# Designing a nanobody against an ATP synthase delta/epsilon subunit domain

The target is the ATP synthase F1 complex delta/epsilon subunit N-terminal domain-containing protein from Bacteria candidate phyla.

Target sequence: MAEQPRFKVKVFSPYQTFYKGTALSLSAQNATGPFDVLFNHGNFFTLISPGIVRVDTGYDTVEIEVTRGIMRVADNNVTLFANV

Starting nanobody, numbered sequentially rather than by an antibody scheme: DVQLVESGGGLVQAGGSLRLSCAASGFTFSDYNTYWGRQAPGKGREWVSGINGGGTAKAYASSVKGRFTISRDNAKNTLYLQMNNLKPEDTALYYCVKADGTDTPVVLRPNEYDYWGQGTQVTVSS

Computed backbone of the complex, before any changes:
Amino acid sequence: MAEQPRFKVKVFSPYQTFYKGTALSLSAQNATGPFDVLFNHGNFFTLISPGIVRVDTGYDTVEIEVTRGIMRVADNNVTLFANV
Amino acid sequence: DVQLVESGGGLVQAGGSLRLSCAASGFTFSDYNTYWGRQAPGKGREWVSGINGGGTAKAYASSVKGRFTISRDNAKNTLYLQMNNLKPEDTALYYCVKADGTDTPVVLRPNEYDYWGQGTQVTVSS
């Protein structure tokens, strides 16, 4: 069986790193509504709206409650700098 | 001295619910990530859930996601685990854990635990 491909994720604030590692998917929200990031997502930059950002690693689920943030998706990397 | 005292365990039928509590003392509770772990008979320690000091980041093992909810009350120095839809495989000694430092991840492997309590037994009958 082929394994699901993974991408790198870092979610952090000025005070701590909430998650750094790989993921199968990430879900979040912006001004247009909820969205998901998977492997090979196109280049993408967005402001993050208040709500829960979920990172699914396949064996863990990380939920980060954010008030706002800035997300960059490129080259199978997701970086989210967030206020919580 | 650091103290972590768990309570709320017991015997429950499958599908039932329990709420575990962990009273913390001897450190500035709100500065530290805290965790729930468990150990089933004859097995090693298993990380279950973690929560950051401010309560805004939470993580769950896939085996409990959607059924367990971690929370904390920093005014009461208390960590909680709400366990719903319990299954026989959830039977274990549950213990709360304090991280060694203030910049630890919300997922913490058992070999990185700093302090843990004596635990509270949860037994789920089929």

Every structure and every statement about binding here comes from computation, not experiment.

## CDR2 and the rim of the interface

The first trial makes the replacement Ala59→Gln in the nanobody's CDR2, and predicted binding is far weaker. Ala59 rests against the target's Val62, whereas the glutamine variant has no reliable docked position. A polar amide is probably a poor partner for that hydrophobic side chain. The starting nanobody remains the working design.

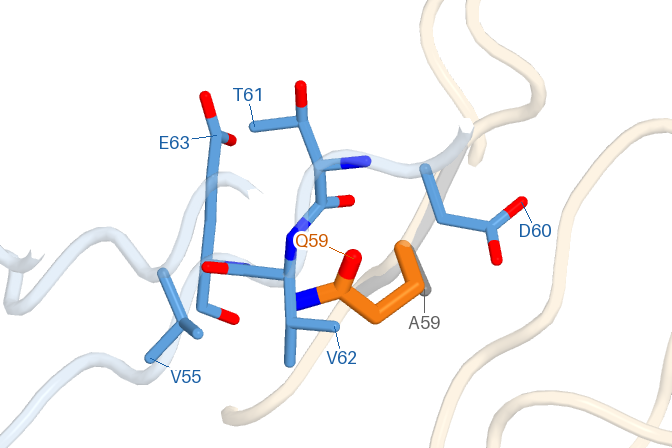
Ala59→Gln is overlaid on the earlier pose, with the old side chain in gray, the new one in orange, and target residues including Asp60, Thr61 and Val62 in blue. These views use one predicted model apiece and draw its polar contacts as dashes; a bond that most other predictions lack is treated as absent in the text.

Asn33→Tyr/Thr56→Val/Val106→Leu leaves computed binding about the same. Valine at 56 keeps threonine's backbone hydrogen bond to target Glu65 and its packing against target Val84. Tyr33, in CDR1, only grazes the target's Gln16 and Thr17, and Leu106, in CDR3, meets its Phe18 and Val62 as lightly as valine does. Elsewhere, the salt bridge from binder Arg109 to target Asp60 disappears. None of these replacements is kept.

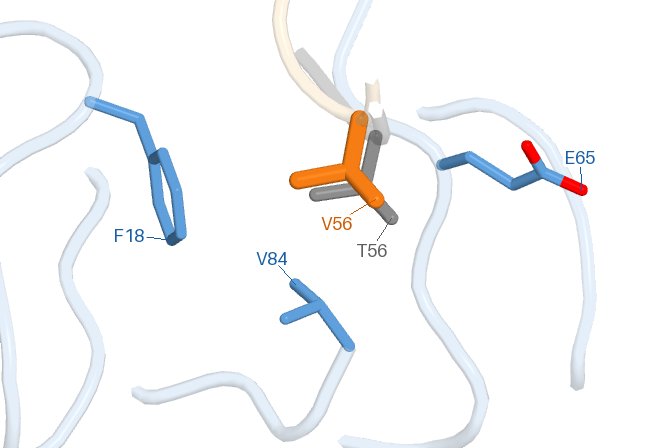
Thr56→Val is shown with target Phe18, Glu65 and Val84.

With Arg109→His in CDR3, the nanobody is predicted to bind far more weakly. Arginine pairs with the target's Asp60, something the shorter, mostly neutral histidine is less able to do, and the variant finds no convincing placement. Yet the previous trial loses the same salt bridge at no net cost, so that alone may not explain the drop.

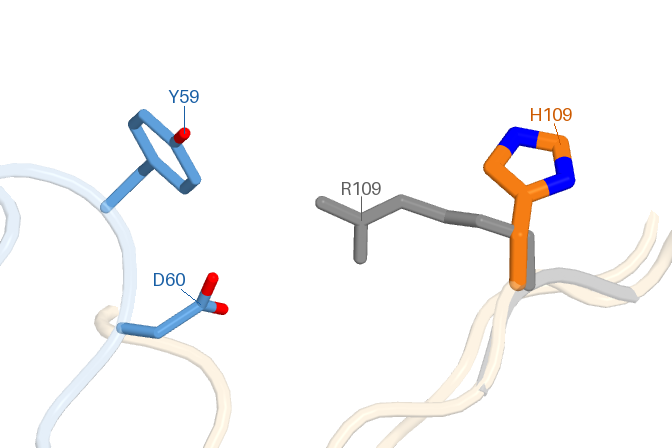
Arg109→His is laid onto the earlier pose beside target Tyr59 and Asp60.

Back in CDR2, Asn52→Tyr comes out behind in the prediction. Asparagine just brushes the target's Gln16 and Phe18, and with tyrosine the modelled complex becomes uncertain. The large aromatic ring may not fit the space beside them.

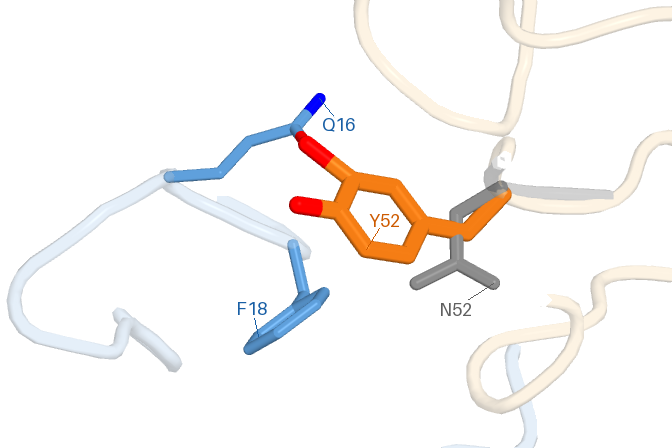
Asn52→Tyr appears next to target Gln16 and Phe18.

Ala57→Glu, also in CDR2, is strongly disfavored by the calculation. Alanine's methyl group nestles against the target's Phe18 and Ile64, while the glutamate variant cannot be placed with confidence. Both the added length and the cost of burying a charge among hydrophobic groups could be responsible.

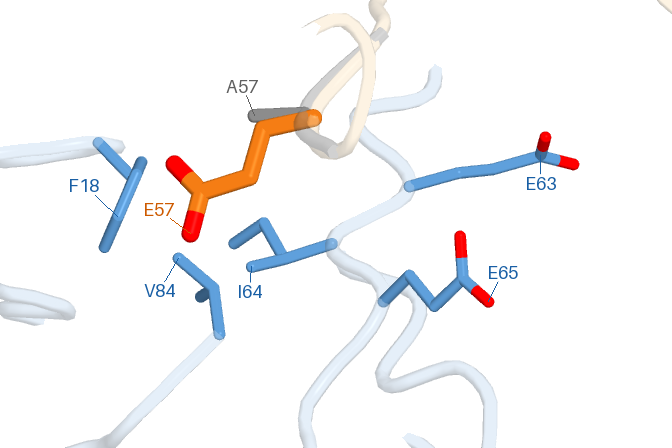
Ala57→Glu is superimposed on the earlier pose near target Phe18, Ile64 and Glu65.

The CDR3 charge reversal Asp103→Arg comes out about level in the prediction. Aspartate skims the target's Gln16 and Thr17, and arginine makes a hydrogen bond to the backbone of target Tyr15. That opposite charges fare alike suggests a tolerant position at the rim, where water competes for such bonds. The working design keeps Asp103.

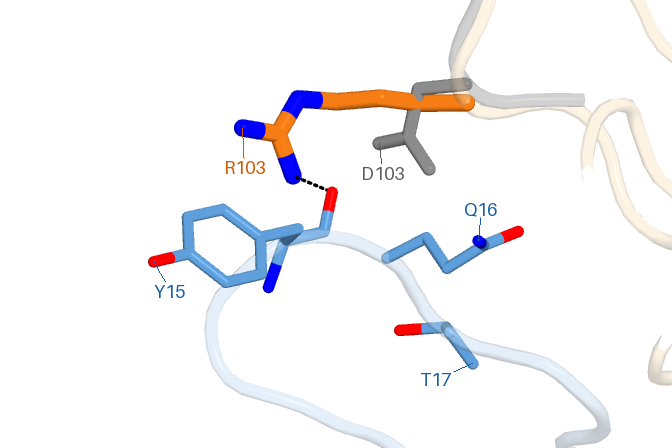
Asp103→Arg is drawn with target Tyr15, Gln16 and Thr17.

## The surface around target Phe18, Ile64 and Val84

With Ala57→Met, computed binding goes down sharply. Alanine's fit against the target's Phe18 and Ile64 gives way to a complex with no dependable arrangement. Methionine is uncharged, flexible and hydrophobic, so the likelier problem at this position is size.

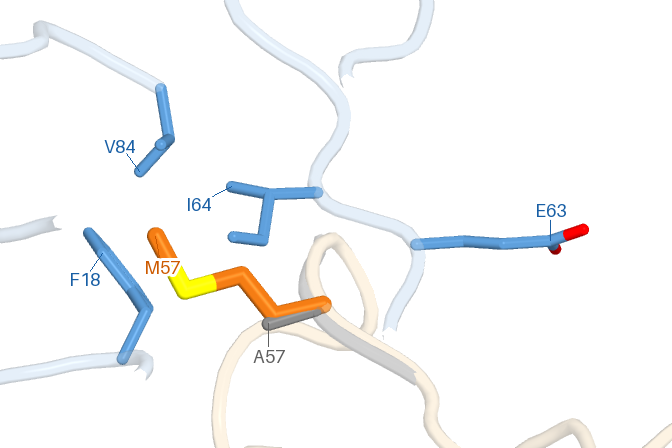
Ala57→Met is overlaid on the earlier pose among target Phe18, Glu63, Ile64 and Val84.

Ala57→Leu is predicted to bind much more weakly. Leucine would ordinarily suit neighbors like the target's Phe18 and Ile64, but again no trustworthy complex emerges. In the working design, binder residues 56 and 58 form backbone hydrogen bonds with target Glu65 and Glu63, as paired strands do. These bonds probably hold residue 57 so close to the target that there is room for little more than a methyl group.

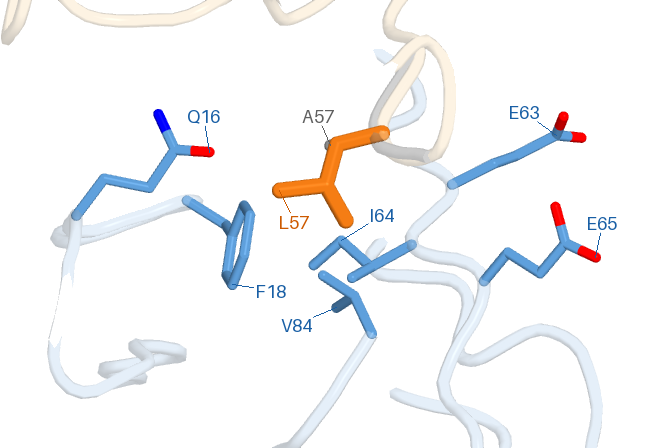
Ala57→Leu is laid onto the earlier pose, with target residues including Phe18, Ile64 and Val84.

Thr56→Ala comes out ahead in the prediction and joins the working design. Like threonine, alanine bonds through its backbone to the target's Glu65 and lies against its Val84. The unchanged contacts do not explain the gain, though they suggest that threonine's hydroxyl is dispensable.

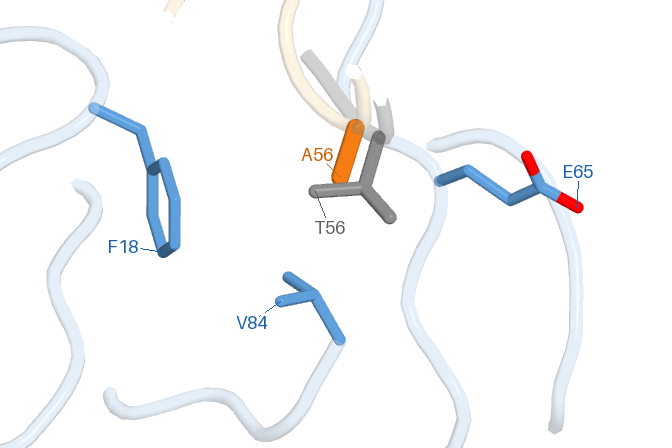
Thr56→Ala is shown beside target Phe18, Glu65 and Val84.

## Along the target strand from Asp60 to Glu63

For Lys58→Ile/Ala59→Thr/Val106→Leu, predicted binding is far weaker than for the new working design. Beforehand, Lys58 shares a backbone hydrogen bond with target Glu63, Ala59 sits against target Val62, and Val106 lightly touches target Phe18 and Val62. Afterward, the docking is unreliable. Leu106 has already appeared in a neutral combination, which casts suspicion on the CDR2 replacements, but this trial cannot separate their effects.

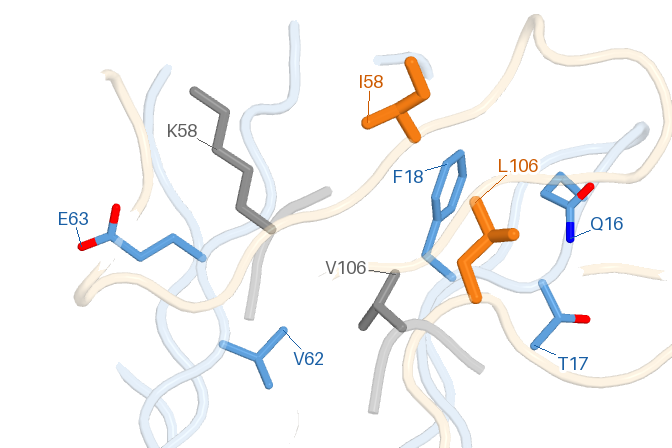
Val106→Leu and Lys58→Ile appear with target residues including Phe18, Val62 and Glu63.

Asp103→Asn/Val106→Ile/Val107→Lys, all in CDR3, leaves predicted binding essentially unchanged. Residue 103 stays at the fringe, Ile106 settles more fully against the target's Val62, and Lys107 forms a salt bridge with target Asp60 where valine simply leans on it. An added charge pair need not bring a net gain, since both partners give up some contact with water. The set is not carried forward.

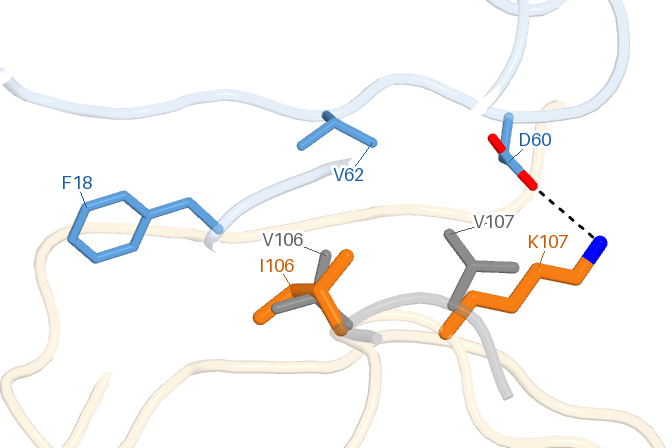
Val107→Lys and Val106→Ile are drawn with target Phe18, Asp60 and Val62.

Ala59→Ile is predicted to bind more tightly, and the working design now carries Ile59 along with Ala56. Isoleucine keeps the contact with the target's Val62 and extends to its Asp60. Elsewhere, binder Val107 shifts from target Asp60 to target Tyr19, and binder Ser62 stops packing against target Tyr59. Taken with the glutamine trial, this suggests that position 59 has room for a larger side chain if it is hydrophobic. Alanines at 57 and 59, so close on the same strand, can thus have very different scope for growth.

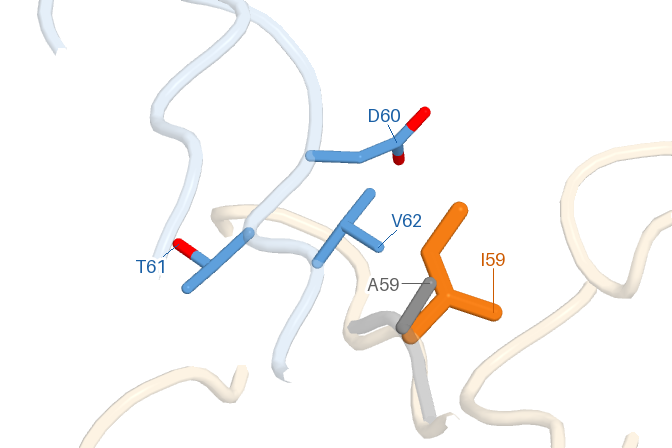
Ala59→Ile is shown against target Asp60, Thr61 and Val62.

Lys58→Gly falls far behind in the prediction. Lysine's contact is a backbone hydrogen bond with the target's Glu63, which glycine could in principle also make, yet the variant has no well-defined binding position. Glycine's flexibility probably loosens the strand that presents this bond. A side chain can matter for the backbone shape it supports, and Lys58 stays.

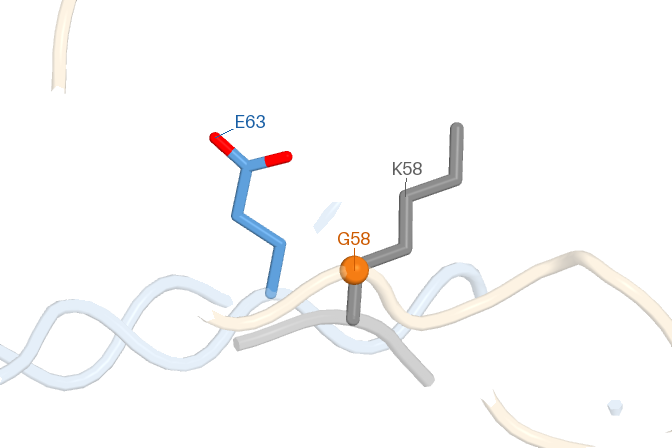
Lys58→Gly is superimposed on the earlier pose opposite target Glu63.

## CDR2 and CDR3 at target Gln16 to Tyr19

Computed binding goes up with Asn52→Val/Ala56→Leu/Thr104→Asn, and all three enter the working design. Asn52, which by now hydrogen-bonds to the target's Gln16, gives way to a valine that presses against both Gln16 and Phe18. Leu56 retains the backbone bond to target Glu65, but packs against target Phe18 and Glu65 instead of Val84. Asn104 keeps threonine's backbone hydrogen bond to target Gln16, and binder Val106 gains packing with target Val62. Better hydrophobic cover for the Phe18 ring is a plausible explanation, although no single replacement can take the credit.

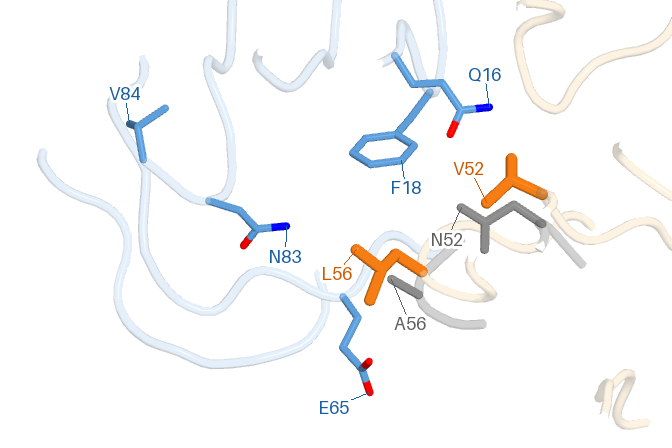
Ala56→Leu and Asn52→Val appear with target residues including Gln16, Phe18 and Glu65.

Val52→Asn/Pro105→Val/Tyr113→Phe is disfavored by the calculation and is set aside. Asparagine at 52 reduces the packing against target Gln16 and Phe18 to a glancing touch. Valine at 105 still lies against target Thr17, as proline does, and neither residue at 113 makes a lasting contact. Binder Asn104 trades its hydrogen bond to Gln16 for packing, and binder Leu108 reaches target Asp60, while Val106 and Val107 lose their hold on target Val62 and Tyr19, respectively. The pattern suggests that CDR3 sits differently, though the cost may also come from position 52.

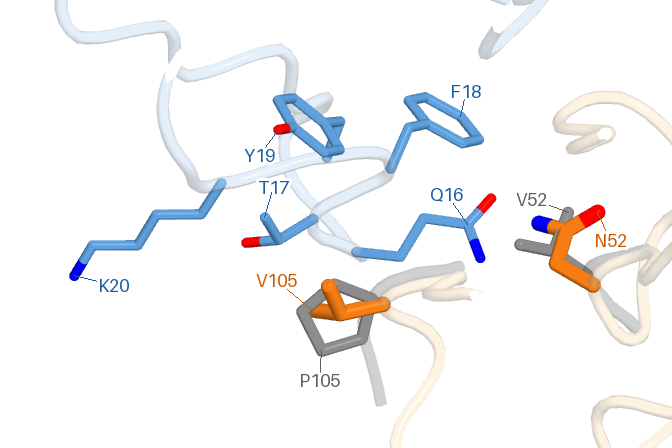
Pro105→Val and Val52→Asn are shown along the target stretch from Gln16 to Lys20.

With Val52→Asn/Leu56→Ala/Pro110→Ile, predicted binding is weaker. Asn52 regains its hydrogen bond to target Gln16 and Ala56 returns to target Val84, but both give up packing against target Phe18. Binder Asn104 also loses its bond to Gln16, and binder Val106 its packing with target Val62. This supports the value of Val52 and Leu56 as a pair, and both stay. Residue 110 has no persistent target contact in either form, but removing its proline could still affect the loop.

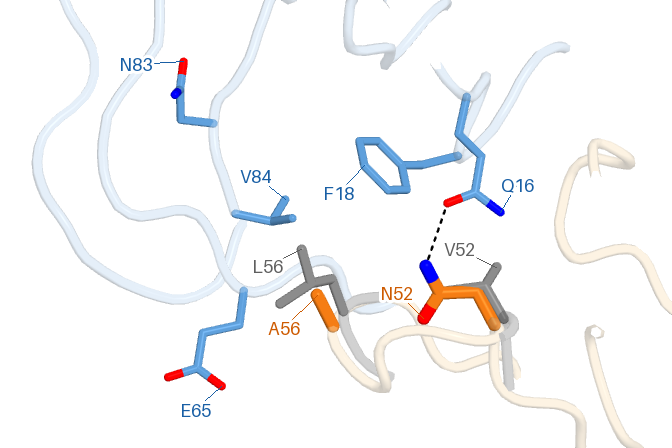
Leu56→Ala and Val52→Asn are drawn near target Gln16, Phe18, Glu65 and Val84.

Pro105→Val on its own is predicted to bind far more weakly. Proline rests firmly against the target's Thr17, whereas valine hardly reaches it, and the neighboring binder Val106 loses its packing with target Val62. That loss occurs in both variants containing Val105, which suggests that proline's rigid ring helps position this part of CDR3. The contacts do not settle why the replacement costs more alone than in combination.

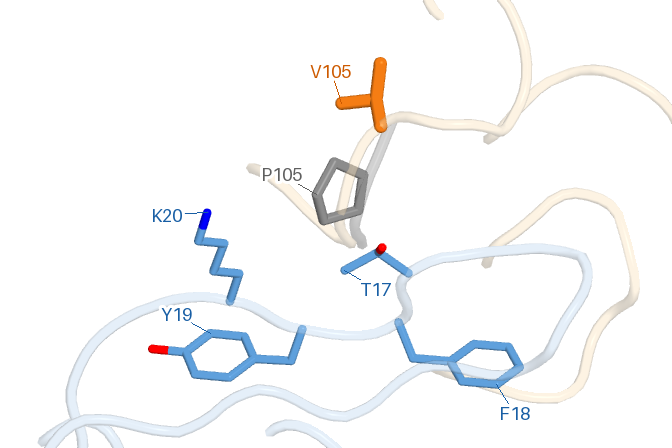
Pro105→Val is shown with target Thr17, Phe18, Tyr19 and Lys20.

## The whole interface

The best design overall differs from the start by Asn52→Val/Thr56→Leu/Ala59→Ile/Thr104→Asn. Its predicted binding is far stronger than the starting nanobody's, and its interface is modelled with confidence.

Final sequence: DVQLVESGGGLVQAGGSLRLSCAASGFTFSDYNTYWGRQAPGKGREWVSGIVGGGLAKIYASSVKGRFTISRDNAKNTLYLQMNNLKPEDTALYYCVKADGTDNPVVLRPNEYDYWGQGTQVTVSS

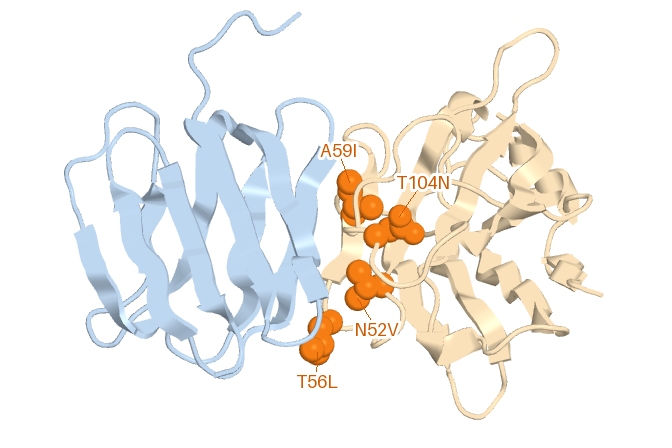
The final complex shows the target in pale blue and the binder in pale orange, with side chains that differ from the start as orange spheres.

The predictions favor a binder that pairs its backbone with two stretches of this target. In CDR2 and the adjoining framework, Leu56, Lys58, Tyr60 and Ser62 hydrogen-bond to the backbones of target Glu65, Glu63, Thr61 and Tyr59, respectively. In CDR3, the backbones of Asn104 and Val106 bond to target Gln16 and Phe18.

Around those bonds, the calculation prefers hydrophobic side chains sized to their sites: Val52 and Leu56 together against target Phe18, a small alanine at 57, and isoleucine at 59 over target Val62. It also favors keeping Pro105 against target Thr17, with Val106 and Val107 lying on target Val62 and Tyr19. Although the target strand is acidic, the variants that add positive charge at binder positions 103 or 107 bring no predicted gain, and the final interface has no salt bridge. The binder choices to avoid, on these predictions, are larger side chains at 57, glutamine at 59, tyrosine at 52, histidine at 109, and replacements likely to disturb the backbone, such as glycine at 58 or valine at 105.